An arginine and a glutamate, three positions apart on neighboring strand and loop, give this site its charged rim; beside them lie an exposed strand and a greasy pocket lined by helices. The target is a methyltransferase from Paraburkholderia, possibly one domain of the full protein. The binder is a nanobody. Every structure and every binding outcome described here is computed, not measured. Residues are numbered sequentially along each chain shown, not by an antibody scheme.

Target sequence: MKDGQIDANLRALYRALRPGGILGVEEHRARPGTALQQMIDTGYVTKDYVIEHAKAAGFTLSGRSEINADTRDTKDYPHGVWSLPSTYTGGDVDRARYAAIGESDRMTLKFVKAQ

Starting nanobody: QVQLVESGGGSVQAGGSLRLSCAASGNISSDVIYGWFRQAPGKEREGVAALLTRRGTTYYADSVKGRFTVSLDNAKNTVYLQMNSLKPEDTALYYCAAIHSGFFAFPGGGFGYPYWGQGTQVTVSA

Computed backbone of the complex, before any changes:
Amino acid sequence: MKDGQIDANLRALYRALRPGGILGVEEHRARPGTALQQMIDTGYVTKDYVIEHAKAAGFTLSGRSEINADTRDTKDYPHGVWSLPSTYTGGDVDRARYAAIGESDRMTLKFVKAQ
Amino acid sequence: QVQLVESGGGSVQAGGSLRLSCAASGNISSDVIYGWFRQAPGKEREGVAALLTRRGTTYYADSVKGRFTVSLDNAKNTVYLQMNSLKPEDTALYYCAAIHSGFFAFPGGGFGYPYWGQGTQVTVSA
């Protein structure tokens, strides 16, 4: 995730949608309070960061779910979220551990363009 | 990198059916989102259907809801668009697109999708 680019992308998505259009988010979830630089370095983002920036672009939060949560994801890997399947940025190093974790812990949010 | 190859386009009379295929290859994640888009002459590209593969969630443009169905064959990494009750206004170049981002918008023109196929032409005559 690149700082500043998320706002431009969200504004462009907002402009491209008609009222009633949706923005869906399934994104790698950082622990609450994670600093912006750490989010950039690891590829995990906080739920609050996503909600704040989507609202600033004009979206209204309309739903959330824990359906994609994964408590096994410790989020402390040398190559950030990219250590996990199917990216495996570390190659064979700790591959069995990462395979056992599987997919990252993810937020699931739905926003709408109300008007 | 993801590569996408569409097939199945062609000519059909109004009321007919076609099935488009999009064969995906390369480094495909389990949370990939596939989109079908179309562009008619003189018009902007518009989203037709989307498939969120993680949970099988589907979205359809109002103009095609009830007539078009998107599906996935996981074993082949191939996405299908079944188009029934075709109308002349469905005439367009149809594209398959894919994105690994956790953000998507629907309907839209495909903003933010980095991977696109070459397109396959669908022509529906009256």

The rim residues are target Arg106 and Glu103. In the starting model, binder Asp31 in CDR1 forms a salt bridge with Arg106, and Ser30 hydrogen-bonds to Glu103. In CDR2, Arg54 pairs with Glu103 while Arg55 reaches target Ile67 and Asn68. CDR3 lies along the target strand, with backbone hydrogen bonds from Gly102, Phe104 and Phe106 to Glu26, Gly24 and Ile22. Phe103 fills the pocket formed by target Ile6, Leu10, Leu23, Val25 and Val50, and Phe111 covers Ala12 and Leu13.

The first mutant carries proline 107 to valine, late in CDR3. The proline makes only slight contact with target Leu17. Predicted affinity falls, and the starting nanobody remains the best design so far. The model offers no reliable placement for the valine. Losing proline's rigidity may loosen the loop, though the contacts cannot show this.

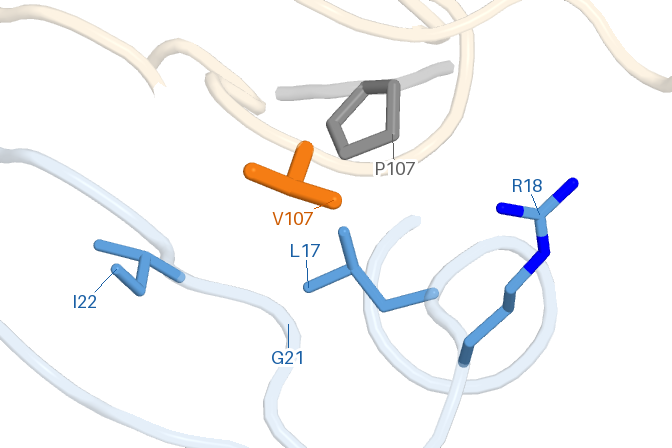
Close-up of proline 107 to valine, with the old side chain gray, the new one orange and target residues Leu17, Arg18, Gly21 and Ile22 blue. Only one of the repeated predictions is pictured each time, with dashes for its possible hydrogen bonds; the text goes by what most predictions agree on, which may be fewer bonds.

Next comes aspartate 31 to glutamine in CDR1, at the residue that holds the salt bridge with target Arg106. This mutant is predicted to strengthen binding and becomes the best design so far. Gln31 lies against target Asn68 and Arg106 and hydrogen-bonds to both. Around it, Ser29 and the backbone of Ser30 gain hydrogen bonds to Glu103, while Arg54 loses its salt bridge there. A likely reason is that a neutral amide can serve both neighbors, where the acid's contacts were with the arginine alone.

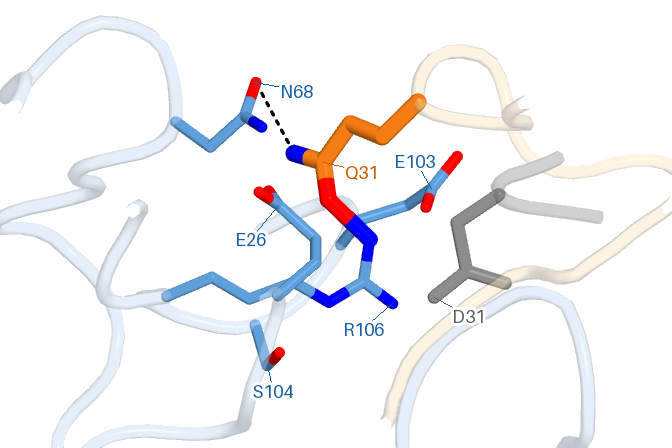
Close-up of aspartate 31 to glutamine, with target residues Glu26, Asn68, Glu103, Ser104 and Arg106.

In CDR3, phenylalanine 106 changes to asparagine. The listed contact of Phe106 is a backbone-to-backbone hydrogen bond with target Ile22. Predicted affinity decreases sharply, so the change is dropped. The asparagine has no pose worth trusting. The backbone bond does not itself require an aromatic residue, so the loss probably reflects swapping a large hydrophobic side chain for a small polar one.

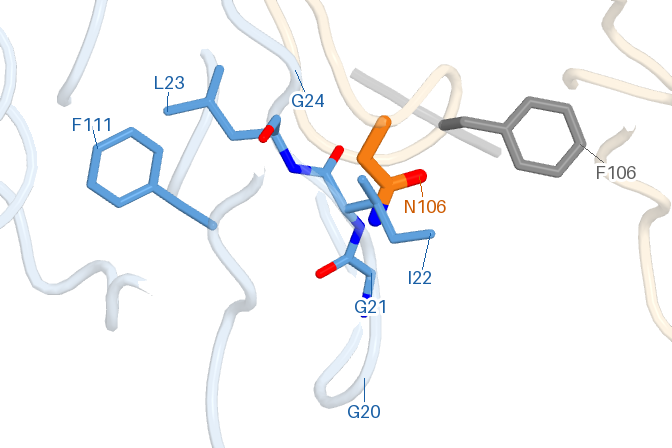
Close-up of phenylalanine 106 to asparagine, laid onto the earlier design's pose, with target residues Gly20, Gly21, Ile22, Leu23, Gly24 and Phe111.

The following mutant pairs two changes: glutamine 31 to valine and phenylalanine 104 to leucine. Gln31 hydrogen-bonds to target Asn68 and Arg106; Phe104 rests on Gly24 and shares a backbone hydrogen bond with it. Together the changes are predicted to weaken binding greatly, and the best design so far stands. Neither new residue is placed with confidence. Valine cannot make the side-chain hydrogen bonds of glutamine, which may contribute, but the pair cannot be separated.

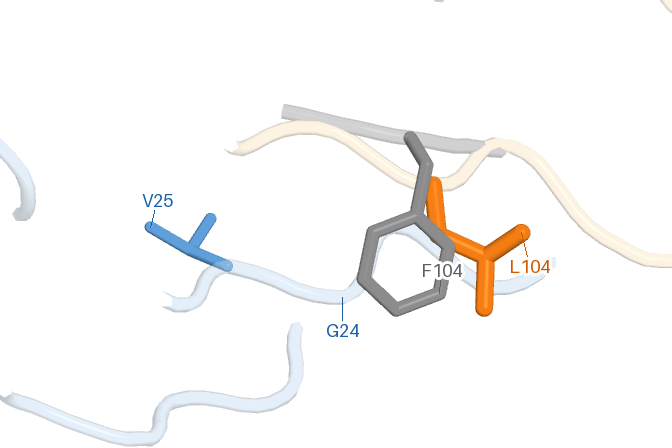
Close-up of phenylalanine 104 to leucine, with target residues Gly24 and Val25.

Arginine 54 to lysine is a change within CDR2. Arg54 now packs against target Ile67 and hydrogen-bonds to Asn68. Predicted affinity holds about level, and the change is not carried forward. Lys54 touches Ile67 and Asn68 only lightly, while Ser101 gains a hydrogen bond to target His28. The retained positive charge may be enough to keep the balance.

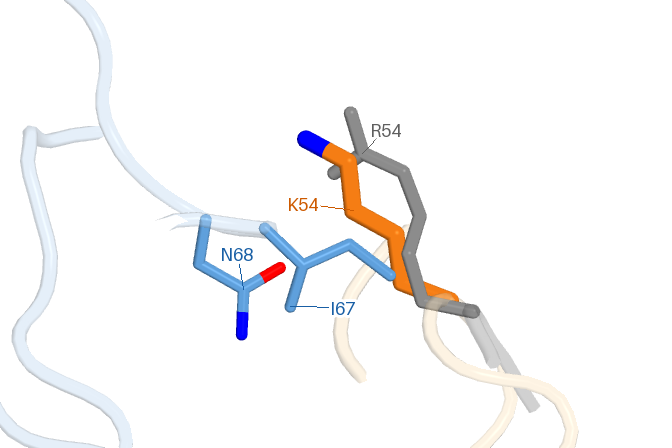
Close-up of arginine 54 to lysine, with target residues Ile67 and Asn68.

Attention moves to the pocket, with phenylalanine 103 to serine. Phe103 is surrounded by target Ile6, Leu10, Leu23, Val25 and Val50. Predicted affinity falls steeply, and the best design so far is unchanged. Serine's position is uncertain in the model. It is small and polar, and so probably a poor filler for a hydrophobic pocket.

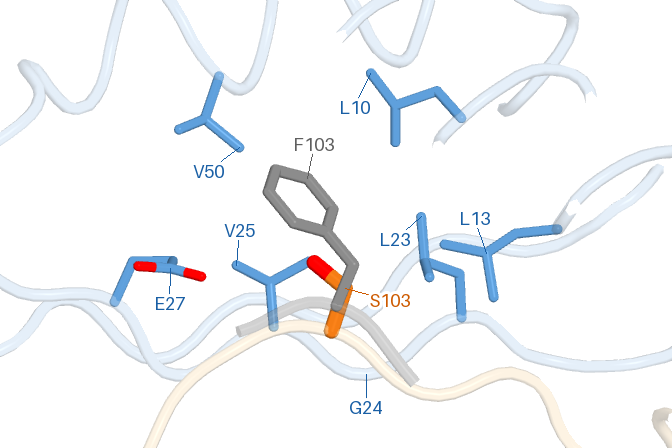
Close-up of phenylalanine 103 to serine, with target residues Leu10, Leu13, Leu23, Gly24, Val25, Glu27 and Val50.

Serine 30 to alanine tests CDR1 near the rim. Ser30 hydrogen-bonds to target Glu103 through both its backbone and its side chain. No real shift in predicted affinity follows, and the serine stays. Ala30 keeps the backbone bond and loses the other, which suggests that the serine hydroxyl contributes little here.

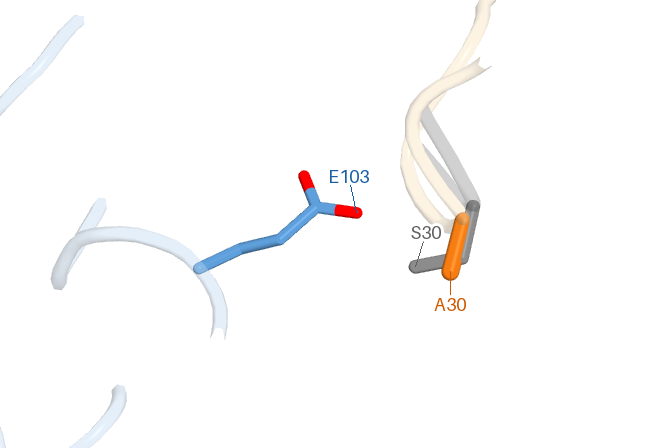
Close-up of serine 30 to alanine, with target residue Glu103.

The same position then changes from serine 30 to arginine, starting again from that pair of hydrogen bonds to Glu103. The mutant is predicted to strengthen binding and is now the best design so far. Only the backbone bond to Glu103 is listed for Arg30, so the contacts do not explain the gain. A positive charge near an acidic residue is a plausible source.

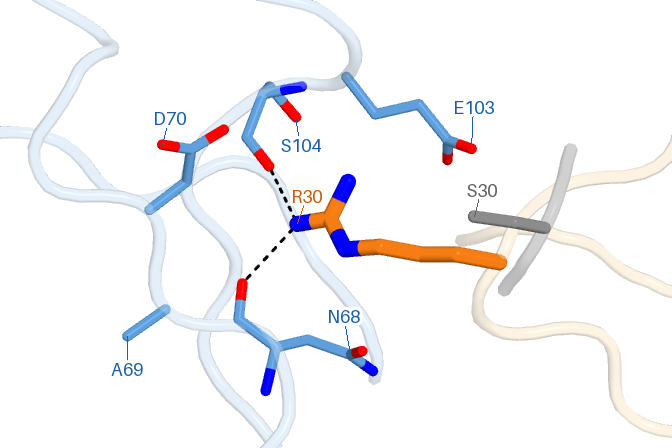
Close-up of serine 30 to arginine, with target residues Asn68, Ala69, Asp70, Glu103 and Ser104.

Two changes arrive together next: arginine 30 to tyrosine and serine 101 to tyrosine. Arg30 holds target Glu103 by its backbone, and Ser101, in CDR3, lightly touches Glu26, Glu27 and His28. Predicted affinity drops by a large margin, so both are left behind. Yet Tyr30 packs against Glu103, Tyr101 against His28, and Ala105 gains contact with Leu13. These added contacts do not account for the loss; removing the charge at position 30 may matter, but Tyr101 could equally be at fault.

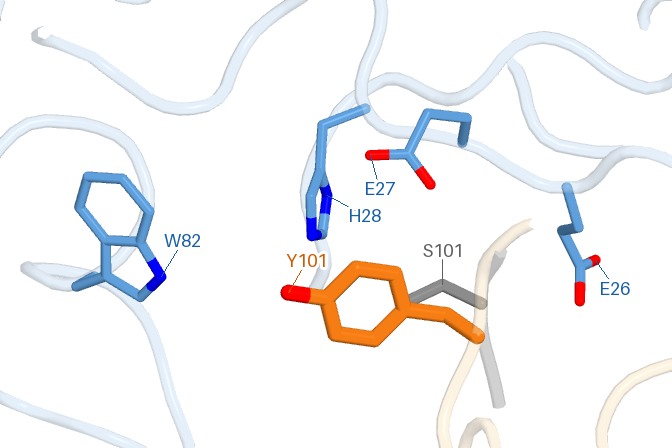
Close-up of serine 101 to tyrosine, with target residues Glu26, Glu27, His28 and Trp82.

Another double mutant combines arginine 30 to threonine with alanine 105 to phenylalanine. Arg30 again contributes its backbone bond to target Glu103, while Ala105 sits on Leu17. The pair is predicted to weaken binding severely, and the best design so far holds. Both new side chains lack a dependable pose. Phenylalanine may be too bulky where alanine fits, though the threonine change clouds that reading.

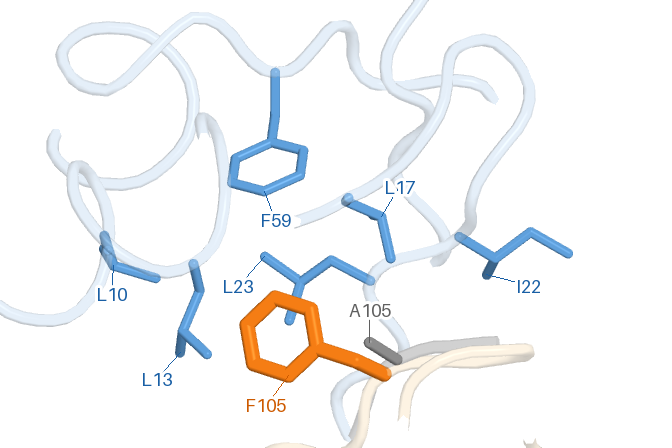
Close-up of alanine 105 to phenylalanine, with target residues Leu10, Leu13, Leu17, Ile22, Leu23 and Phe59.

Phenylalanine 104 to tyrosine adds one hydroxyl to a CDR3 ring that rests on target Gly24 beside a shared backbone hydrogen bond. Predicted affinity rises, and this mutant becomes the best design so far. Tyr104 keeps the same listed contacts, so they leave the gain unexplained. The ring's added polarity might suit its surroundings better.

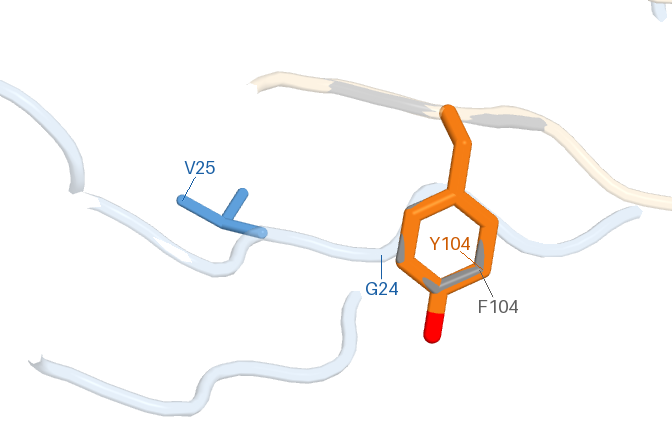
Close-up of phenylalanine 104 to tyrosine, with target residues Gly24 and Val25.

Back in the pocket, phenylalanine 103 changes to isoleucine. The ring touches target Ile6, Leu10, Leu23, Val25 and Val50. Predicted affinity is essentially unchanged, and the phenylalanine is kept. Ile103 still packs on Ile6, Leu10 and Leu23 but no longer on the two valines. Its hydrophobic character probably compensates for the narrower reach.

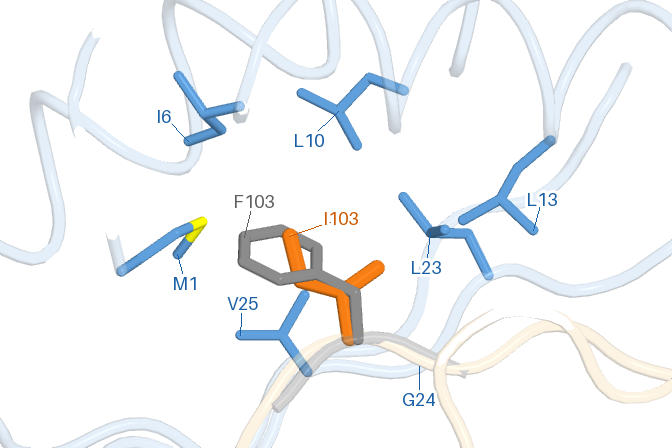
Close-up of phenylalanine 103 to isoleucine, with target residues Met1, Ile6, Leu10, Leu13, Leu23, Gly24 and Val25.

Glycine 102 to histidine and tyrosine 104 to leucine are made in one mutant. Both old residues share backbone hydrogen bonds with the target strand, Gly102 with Glu26 and Tyr104 with Gly24, where the tyrosine also packs. Predicted affinity decreases heavily, and neither change survives. The model cannot settle where the new residues go. A side chain in place of glycine may disturb the strand pairing, but the leucine may share the blame.

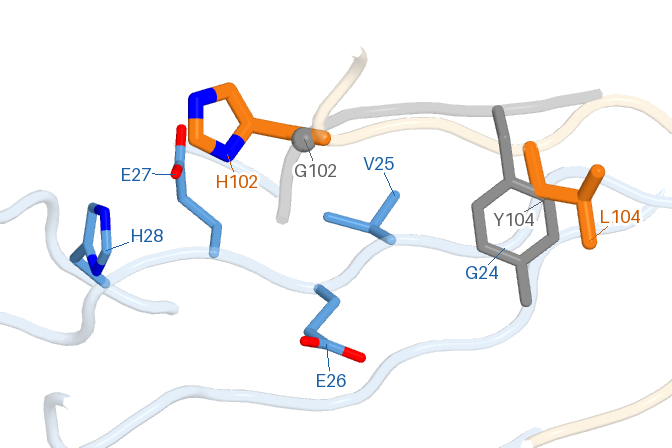
Close-up of glycine 102 to histidine and tyrosine 104 to leucine, with target residues Gly24, Val25, Glu26, Glu27 and His28.

The next pair is arginine 55 to serine in CDR2 and phenylalanine 111 to histidine in CDR3. Arg55 packs on target Ile67; Phe111 covers Asn9 and Leu13. Predicted affinity increases, and the double mutant becomes the best design so far. Ser55 only grazes Ile67, and His111 keeps Leu13 alone. Arg54 loses its bond to Asn68, while Gln31 gains one to Glu26. That new bond may help, but the gain cannot be assigned to either change.

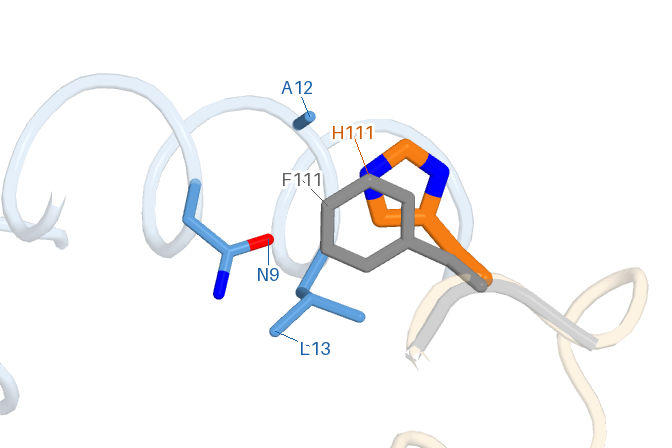
Close-up of phenylalanine 111 to histidine, with target residues Asn9, Ala12 and Leu13.

Proline 107 to tyrosine returns to the late CDR3 position, where the proline lightly meets target Leu17 and Gly21. This mutant is predicted to weaken binding by a wide margin, and the proline remains. Tyr107 packs on Gly21 and Ile22, Arg30 hydrogen-bonds to the backbone of Glu103, and Phe103 reaches Leu13. More contacts accompany a worse result, so they do not explain it; loss of proline's rigidity is one possibility.

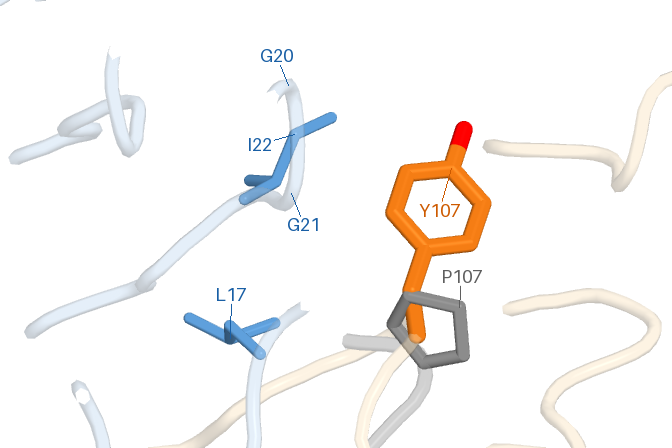
Close-up of proline 107 to tyrosine, with target residues Leu17, Gly20, Gly21 and Ile22.

The overall best is therefore the mutant with arginine 30, glutamine 31, serine 55, tyrosine 104 and histidine 111. Its predicted affinity is far above that of the starting nanobody, and its modelled interface is confident. Arg30 now forms a salt bridge with target Glu103 and also reaches Asn68 and Ser104.

Final nanobody: QVQLVESGGGSVQAGGSLRLSCAASGNISRQVIYGWFRQAPGKEREGVAALLTRSGTTYYADSVKGRFTVSLDNAKNTVYLQMNSLKPEDTALYYCAAIHSGFYAFPGGGHGYPYWGQGTQVTVSA

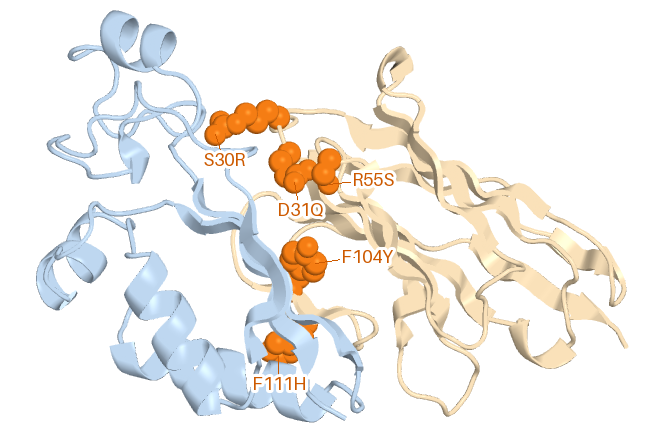
The whole final complex, with the target pale blue, the binder pale orange and the side chains that differ from the start shown as orange spheres.

The predictions favor a binder that lines CDR3 along the target strand from Ile22 to Glu26 and fills the neighboring pocket. Position 103 needs a sizeable hydrophobic side chain: phenylalanine and isoleucine score alike, while serine does badly. Position 106 favors phenylalanine over asparagine. At 104 an aromatic residue looks best, tyrosine ahead of phenylalanine; leucine appears only in poor double mutants, so the case against it is suggestive. Keeping glycine at 102 and alanine at 105 is prudent for the same reason. Proline 107 is best left alone, since both valine and tyrosine do worse.

At the charged rim, the predictions favor arginine at 30, facing target Glu103, over serine or alanine. They favor glutamine at 31, near Asn68 and Arg106, over aspartate. At 54, arginine and lysine serve equally well. Serine 55 and histidine 111 are supported only as a pair. Above all, extra contacts are not a sufficient guide: some mutants that gain them are still predicted to bind much less well.